# An antibody Fv against the helices and loops of CbiX

The starting antibody Fv covered a largely helical, arginine-rich surface of the cobalamin biosynthesis protein CbiX from an unclassified Acidiferrobacter, along with an adjoining loop and the edge of a strand. All structures and binding effects described here were computational predictions, with no experimental measurement behind them.

Target sequence: MSPDARRARRVPRGIVTGGEGHLLVAHGSSDTRWRAPFEELARRLACRHPACPVVLSYLERAAPDVPRALSDLYHRGCRQIRVSPLFLSHGRHLQHDLPDLLADARRRHPDLIIVCAPALGERQDFLAALLAVLA

Starting Fv: VH: EVQLVESGGGLVQPGGSLRLSCAASGFTFSYDYMHWVRQAPGKGLEWVASISGYDGYTYYADSVKGRFTISADTSKNTAYLQMNSLRAEDTAVYYCARDDSSGNLAYWGQGTLVTVSS VL: DIQMTQSPSSLSASVGDRVTITCRASQSIIKYLAWYQQKPGKAPKLLIYSASNLQSGVPSRFSGSRSGTDFTLTISSLQPEDFATYYCQQHLSLPYTFGQGTKVEIK

The two are predicted to dock like this:
Amino acid sequence: MSPDARRARRVPRGIVTGGEGHLLVAHGSSDTRWRAPFEELARRLACRHPACPVVLSYLERAAPDVPRALSDLYHRGCRQIRVSPLFLSHGRHLQHDLPDLLADARRRHPDLIIVCAPALGERQDFLAALLAVLA
Amino acid sequence: EVQLVESGGGLVQPGGSLRLSCAASGFTFSYDYMHWVRQAPGKGLEWVASISGYDGYTYYADSVKGRFTISADTSKNTAYLQMNSLRAEDTAVYYCARDDSSGNLAYWGQGTLVTVSS
Amino acid sequence: DIQMTQSPSSLSASVGDRVTITCRASQSIIKYLAWYQQKPGKAPKLLIYSASNLQSGVPSRFSGSRSGTDFTLTISSLQPEDFATYYCQQHLSLPYTFGQGTKVEIK
């Protein structure tokens, strides 16, 4: 899975007025070492797409949480937000908590378009890359 | 231990310029926000400007847009506020504050006084 | 911008009194409201964040609550060190905005 030529078309078609933003969602931990790989990923994405704000957020135990991160992107002028859940597993909390948070954001900002990608563990291309690393 | 130290305040005439510094220690500036918050004598707190250590995005209060510039040097763990075209109403104690992206301003410097007077 | 209206602007109280300070947001800020204490010549000190969470090292006599866009800071039994000015701040999004402050004075 190359981050260069095969970058997913995460920008939705039918653009609404306002900029596009990218929200990364990780589970979260108070341990800074746990967060470091996600922070590095976010930094690299931001460098590749300097016109598209990238914000890393967490469901628990770390900041920013999802409501604050969505509000920040909205304040920056984003009216389309792509959400990328960075989970291998999607427990019941993750399947319900994230959709509820996104629904609340749509209610607060009716002009906001949110498109949520599948969790990484649900993507076949990601699983193939993992097999190549582990094999 | 987190510590923030402001410097660069002083007396300046209207239309003049000053550059404030906020030197941080005890944490890595990356992925935190640094904020400038000012307080005019006998008045309340007013947010002025912010910079994300995450992607360098900057935010400004309407009262300072176009006159003030916030920046950071992550290699020195230091944030800066360049203040141009200063006005009498910019007279205040300027605090820097650290935000771990929660929006909670748990760590503040001691403040540096800026006086804009003829 | 989200405006924060704080009341009262000042109050007089005695040691041991229950003190209540209120703050209203001009639009929904969910739970993202912080309370600060400031003494003369000092930087503000964070007391409460996210409406009701007590910052580490803050005495349990301080508490916060939320009802919609109305937020309350309560000091259950005022102590001599609690005479100060108190500010609310919304921390949902930038620009962060502060209430105008409440000065708590000795009666």

Numbering runs sequentially along each chain. Antibody residues carry VH or VL, and residues without a prefix belong to the target.

At the outset, the helix bearing Arg68, Ser71, Asp72, His75 and Arg76 lay across both antibody chains. VH also reached Glu39 and Arg43, while VL touched Asp65 and Arg108. Each mutant was built on the best design so far, called the baseline, and compared with it.

## The VH loops and the central helix

The first mutant combined VH Ser30 to Asp, VH Tyr31 to Gln, VH Tyr59 to His and VH Gly103 to Tyr. VH Ser30 had no stable contact and VH Gly103 grazed Arg68. VH Tyr31 hydrogen-bonded to Arg43 and the Glu39 backbone, while VH Tyr59 bonded to Asp72 and Arg76 and leaned on His75. Predicted affinity fell sharply, and no reliable pose emerged. Shortening both tyrosines may have cost their bonds, but no single mutation could be blamed.

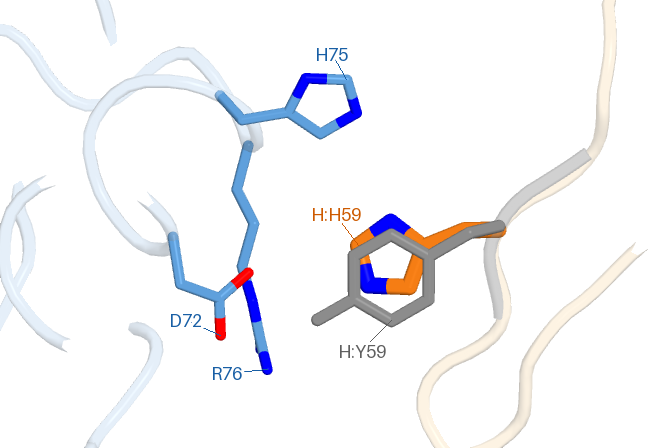
VH Tyr59 to His, overlaid on the earlier pose near Asp72, His75 and Arg76, with the old side chain gray, the new one orange and target residues blue. The close-ups each come from a single predicted structure, whose polar contacts are dashed; the discussion ignores those that don't recur across predictions.

Next came VH Tyr31 to Asn, VH Tyr57 to Trp, VH Ser101 to Lys and VL Leu94 to Pro. VH Tyr31 held Glu39 and Arg43, VH Tyr57 rested on Arg76, and VH Ser101 lay against Ala63 and Pro64. The backbones of VH Ser101 and VL Leu94 bonded to Arg68 and His75, respectively. Predicted affinity increased, and this became the baseline.

In a shifted pose, VH Asn31 came free, VH Trp57 lay on Arg76, VH Lys101 kept Pro64 and the Arg68 bond, and VL Pro94 met His75. VH Asp99 gained a salt bridge to Arg68, though VH Tyr59 lost its bond to Arg76. A broad indole suits an arginine's flat guanidinium group, but the credit belonged to the set.

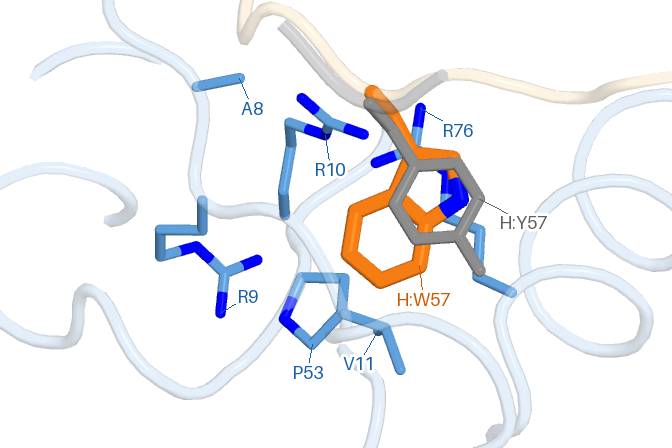
VH Tyr57 to Trp, with the old binder overlaid on the new pose, near Arg76, Pro53 and Ala8 through Val11.

VH Gly56 to Pro was paired with VH Ser102 to Gly. The glycine had no lasting contact, and the serine only brushed Ala63 and Arg68. This mutant ranked far lower and could not be placed with confidence. Proline restricts a backbone and glycine loosens it, so altered loop shapes were a plausible cause.

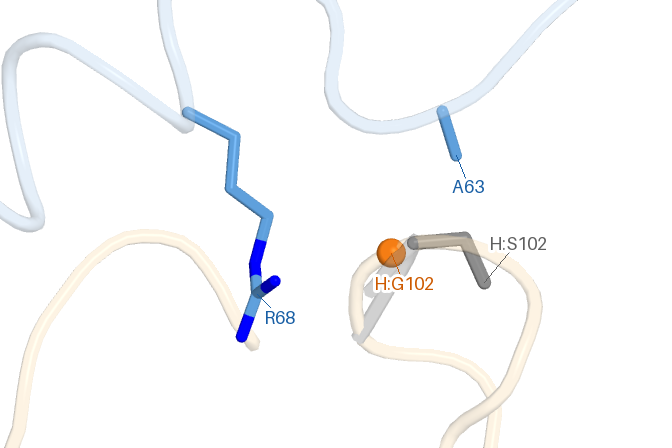
VH Ser102 to Gly, overlaid on the earlier pose beside Ala63 and Arg68.

## The flanks at Arg108 and Arg43

VL Ile30 to Gly removed a side chain that packed against Arg108. The mutation was computed to be strongly unfavorable. The glycine made no steady contact, the pose shifted, VL Leu92 took up Arg108, and VH Tyr33 lost a hydrogen bond to Arg76. In this background, the rearrangement may have mattered more than the missing side chain itself.

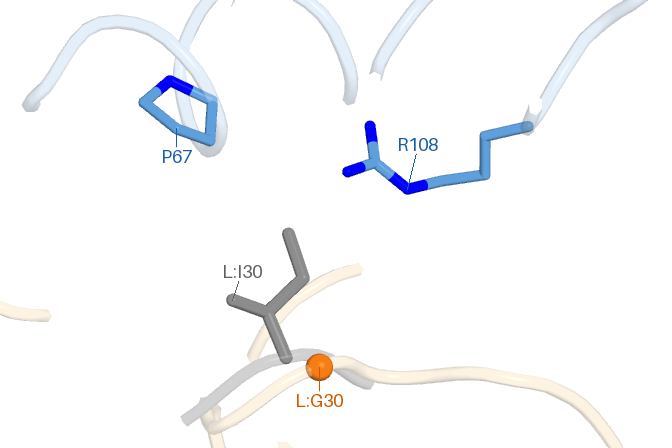
VL Ile30 to Gly near Pro67 and Arg108.

On the other flank, VH Tyr54 to Ser replaced a ring that now lay on Arg43 and bonded to the Ala42 backbone. Predicted affinity rose, and the serine was carried forward. It made no stable contact itself, but VH Lys101 gained packing on Ala63. Shedding a bulky peripheral group perhaps let the center settle better.

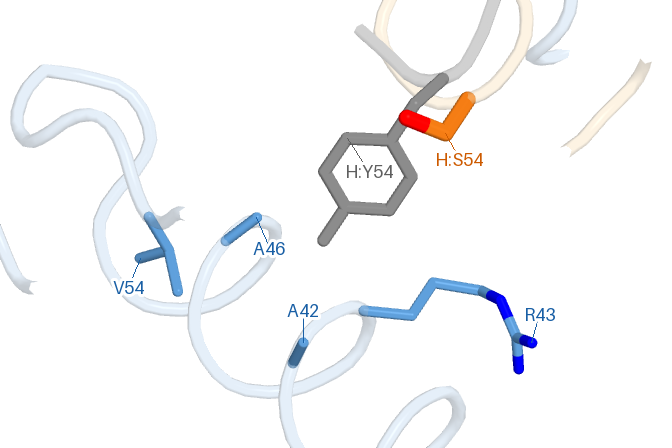
VH Tyr54 to Ser near Ala42, Arg43, Ala46 and Val54.

## Arg76, the Pro64 loop and Ser71

VH Trp57 to Tyr and VH Lys101 to Ser restored two starting residues. The tryptophan had covered Arg76, and the lysine had touched Ala63 and Pro64, with a backbone bond to Arg68. Predicted affinity decreased. The pose shifted, yet both replacements kept the same partners, so the contacts did not explain the loss. At least one of the larger residues evidently helped.

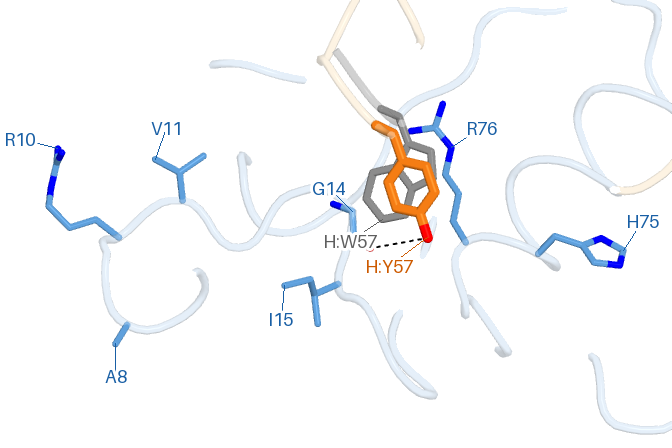
VH Trp57 to Tyr near His75, Arg76, Ala8, Arg10, Val11, Gly14 and Ile15.

Another mutant carried VH Asp32 to Tyr, VH Trp57 to Phe, VH Lys101 to Ser and VL Ser93 to Tyr. VH Asp32 had no regular partner, VH Trp57 and VH Lys101 sat as before, and VL Ser93 hydrogen-bonded to Ser71. It ranked much lower and adopted a different pose. VH Phe57 lay across Asp72, His75 and Arg76, VH Ser101 met Ala62 and Ala63, VH Tyr32 grazed Ala63, and VL Tyr93 reached Arg108 and His109. The added rings may have been hard to accommodate in the earlier orientation.

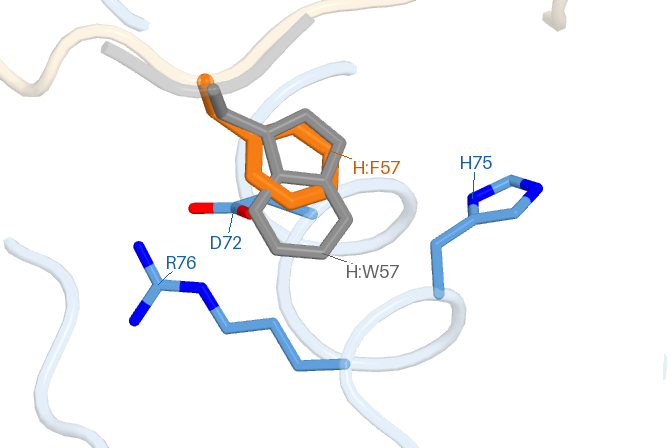
VH Trp57 to Phe, with the old binder overlaid on the new pose, beside Asp72, His75 and Arg76.

VL Ser93 to Gly, made alone, deleted the hydroxyl at the position bonding to Ser71. Predicted affinity was essentially unchanged, and the baseline stayed. The glycine only skimmed Ser71 and His75, while VH Tyr59 gained packing on Arg76 and the VL Pro94 backbone bonded to His75. The serine's bond seemed dispensable, or was compensated nearby.

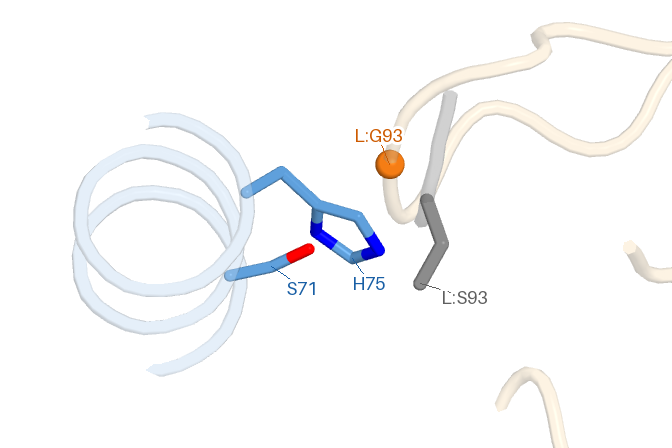
VL Ser93 to Gly beside Ser71 and His75.

## The VL loops between Pro67 and Arg108

VL Ile30 to Gly returned, now with VL Pro95 to Lys. The isoleucine still packed on Arg108, and the proline had no steady contact. The pair was computed to be favorable and entered the baseline. VL Gly30 just grazed Arg108, and VL Lys95 found no stable partner. VL Leu92 again took up Arg108, VL Tyr96 gained a hydrogen bond to Arg68, and VL Ser93 lost its bond to Ser71.

Replacing the proline may have freed CDR-L3 to adjust. However, VH Ser54 had also arrived since the glycine was tried alone, so the reversal could not be assigned to the lysine.

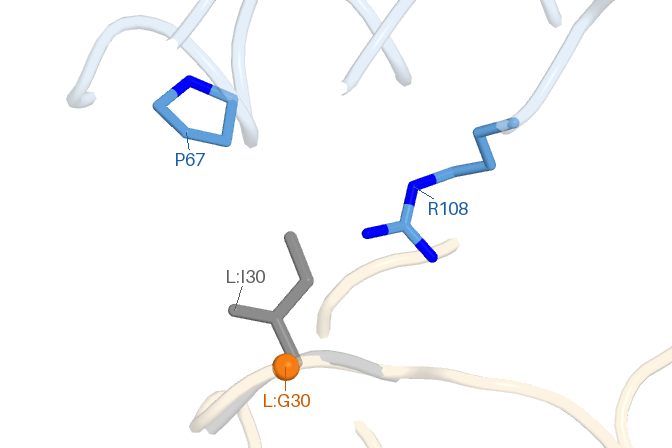
VL Ile30 to Gly, with Pro67 and Arg108 of the target.

VH Asp55 to Ser, VH Tyr59 to Lys, VH Gly103 to Leu and VL Leu92 to Thr were then combined. VH Asp55 formed a salt bridge with Arg76, VH Tyr59 held Asp72 and His75, and VH Gly103 brushed Arg68. VL Leu92 packed on Pro67, Ser71 and Arg108, with a backbone bond to Ser71. Predicted affinity fell steeply.

The Fv docked differently: VH Ser55 met Asp100 and Asp104, VH Lys59 paired with Glu60, VH Leu103 lay on Pro67, Arg68 and Arg108, and VL Thr92 moved to Pro64, Asp65 and Arg68. Removing several anchors together probably released the helix from its earlier position.

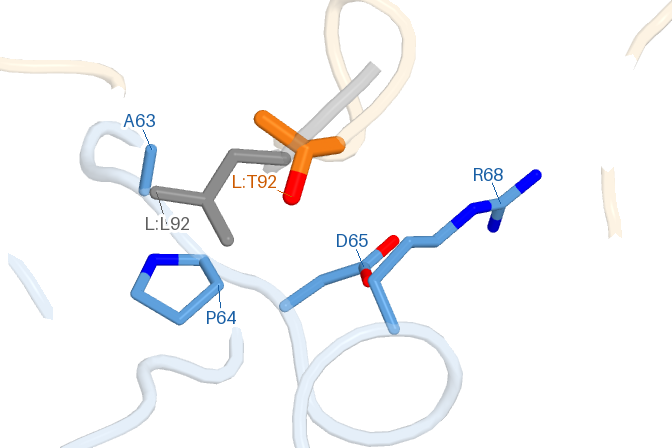
VL Leu92 to Thr, with the old binder overlaid on the new pose, near Ala63, Pro64, Asp65 and Arg68.

VL Leu92 to Tyr changed only the residue nestled among Pro67, Ser71 and Arg108. It was computed to be highly unfavorable. In a shifted pose, the tyrosine kept the backbone bond to Ser71 and both packed on and bonded to Arg108 and His109, but it no longer packed on Pro67 or Ser71. The compact leucine apparently fitted this spot better than a long ring, despite the ring's new hydrogen bonds.

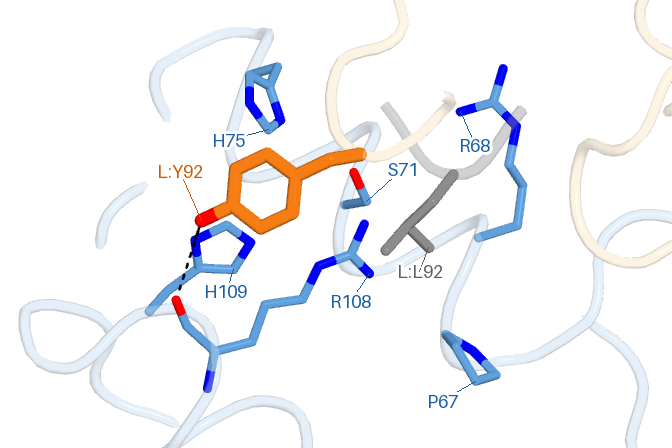
VL Leu92 to Tyr among Pro67, Arg68, Ser71, His75, Arg108 and His109.

## CDR-H2, the N-terminal loop and His75

VH Trp57 to Tyr and VH Lys101 to Ser were revisited with VH Leu105 to Phe and VL Pro94 to Ile. VH Trp57 by now touched Gly14, Ile15 and Val16 as well as Arg76. VH Lys101 lay on Ala63 and Pro64, VH Leu105 had no steady contact, and VL Pro94 rested on His75. The mutant ranked lower.

As the pose shifted, VH Tyr57 held only Arg76 and VH Tyr33 lost its bond to that arginine. VH Ser101 kept the loop and bonded to Arg68, VL Ile94 kept His75 and bonded to Ser71, and VH Phe105 stayed clear. The smaller ring's loss of the N-terminal loop may have contributed.

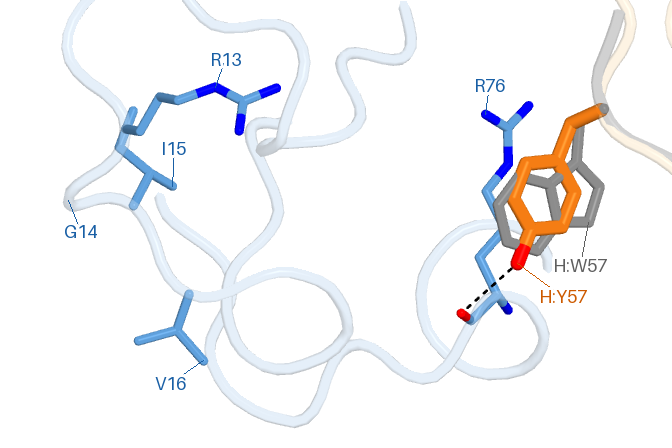
VH Trp57 to Tyr beside Arg13, Gly14, Ile15, Val16 and Arg76.

A further mutant joined VH Gly56 to Tyr, VH Tyr59 to Glu, VH Ser102 to Lys and VL Leu92 to Asp. VH Gly56 grazed Arg13 and VH Ser102 grazed Ala63 and Arg68. VH Tyr59 held Asp72 and His75, and VL Leu92 sat among Pro67, Ser71 and Arg108. Predicted affinity decreased greatly, with no trustworthy pose. Glutamate near Asp72 and lysine near Arg68 could each have been repelled, and aspartate would lack leucine's nonpolar surface.

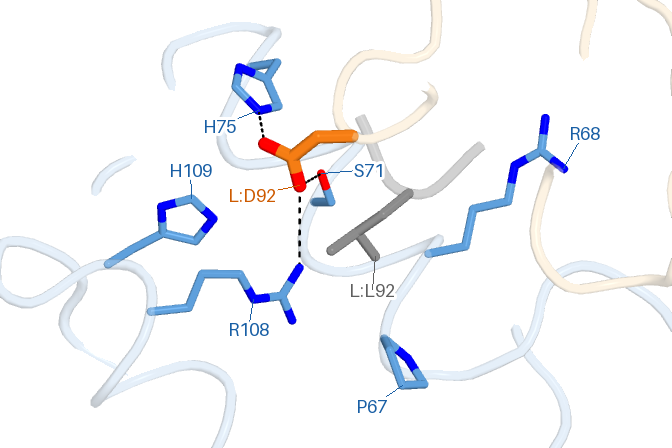
VL Leu92 to Asp among Pro67, Arg68, Ser71, His75, Arg108 and His109.

VH Gly56 to Trp and VH Lys101 to Tyr put rings at positions that had brushed Arg13 and packed on Ala63 and Pro64, respectively. The pair was computed to be unfavorable. VH Trp56 reached Arg10, while VH Tyr101 packed on Val55, Pro64, Arg68 and Asp72 and bonded to Asp72. The richer contacts did not account for the decline, though losing the glycine may have strained CDR-H2.

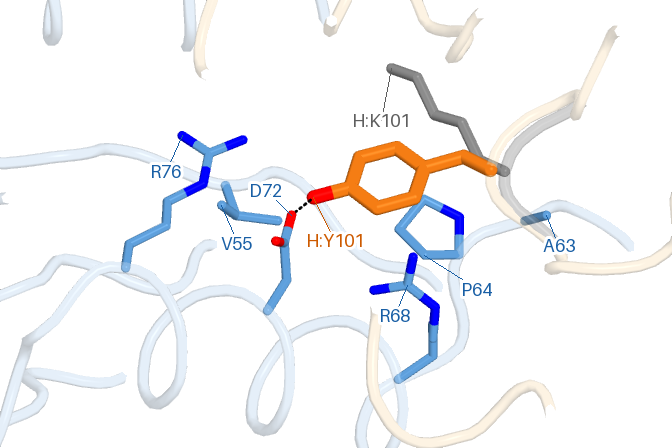
VH Lys101 to Tyr near Val55, Ala63, Pro64, Arg68, Asp72 and Arg76.

VH Gly56 to Ser, at the position near Arg13, was combined with VL Pro94 to Tyr, which replaced the ring lying on His75. This mutant ranked far lower and gave no dependable pose. Either mutation could have reshaped its loop, and their effects could not be separated.

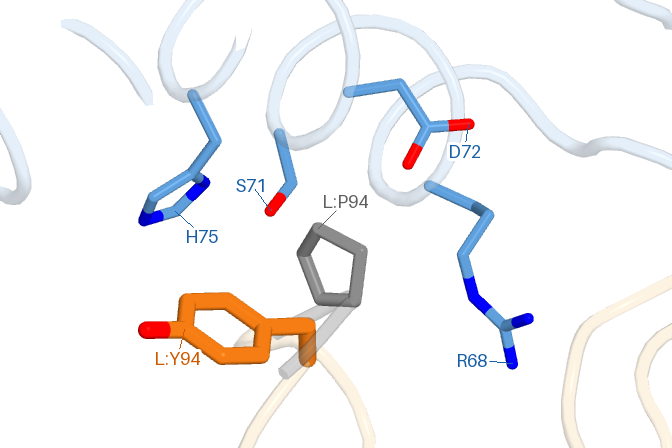
VL Pro94 to Tyr, overlaid on the earlier pose near Arg68, Ser71, Asp72 and His75.

## The whole interface

The best design was the baseline established by VL Gly30 and VL Lys95. It also carried VH Asn31, VH Ser54, VH Trp57, VH Lys101 and VL Pro94. Its predicted affinity was far above that of the starting Fv, and its interface was modelled with confidence.

Final Fv: VH: EVQLVESGGGLVQPGGSLRLSCAASGFTFSNDYMHWVRQAPGKGLEWVASISGSDGWTYYADSVKGRFTISADTSKNTAYLQMNSLRAEDTAVYYCARDDKSGNLAYWGQGTLVTVSS VL: DIQMTQSPSSLSASVGDRVTITCRASQSIGKYLAWYQQKPGKAPKLLIYSASNLQSGVPSRFSGSRSGTDFTLTISSLQPEDFATYYCQQHLSPKYTFGQGTKVEIK

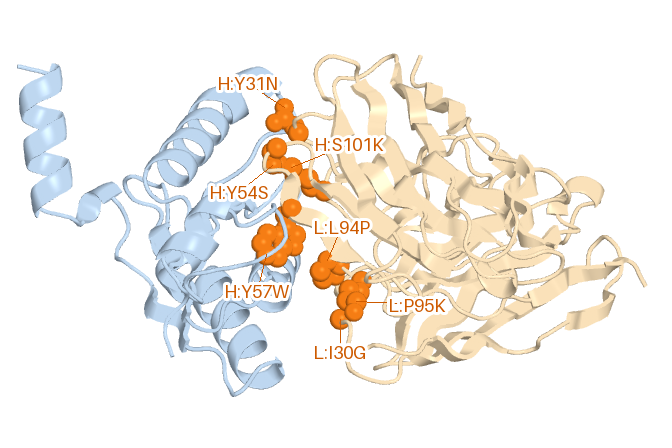
The final complex, with the target pale blue, the binder pale orange and side chains that differ from the start as orange spheres.

The predictions favored a binder centered on the helix from Pro67 to Arg76. Arg76 took an acidic partner, VH Asp55, and a broad ring, VH Trp57, which also covered Gly14 through Val16. Tyrosines supplied hydrogen bonds: VH Tyr33 to Asp72 and Arg76, VH Tyr59 to Asp72, VL Tyr32 to Asp65 and VL Tyr96 to Arg68. Nonpolar packing came from VL Leu92 between Pro67 and Arg108, VL Pro94 on His75, and the long side chain of VH Lys101 on Ala63 and Pro64. Several of these residues were never varied, so their support came from contacts alone.

Contacts with the Glu39 to Arg43 flank appeared expendable, and small residues at VH 54 and VL 30 were favored, the latter only in the right background. The clearest thing to avoid was tyrosine at VL 92. Every mutant that replaced VH Gly56, VH Tyr59 or VH Trp57 also ranked lower, although always alongside other mutations, so the predictions supported keeping those residues without isolating their effects.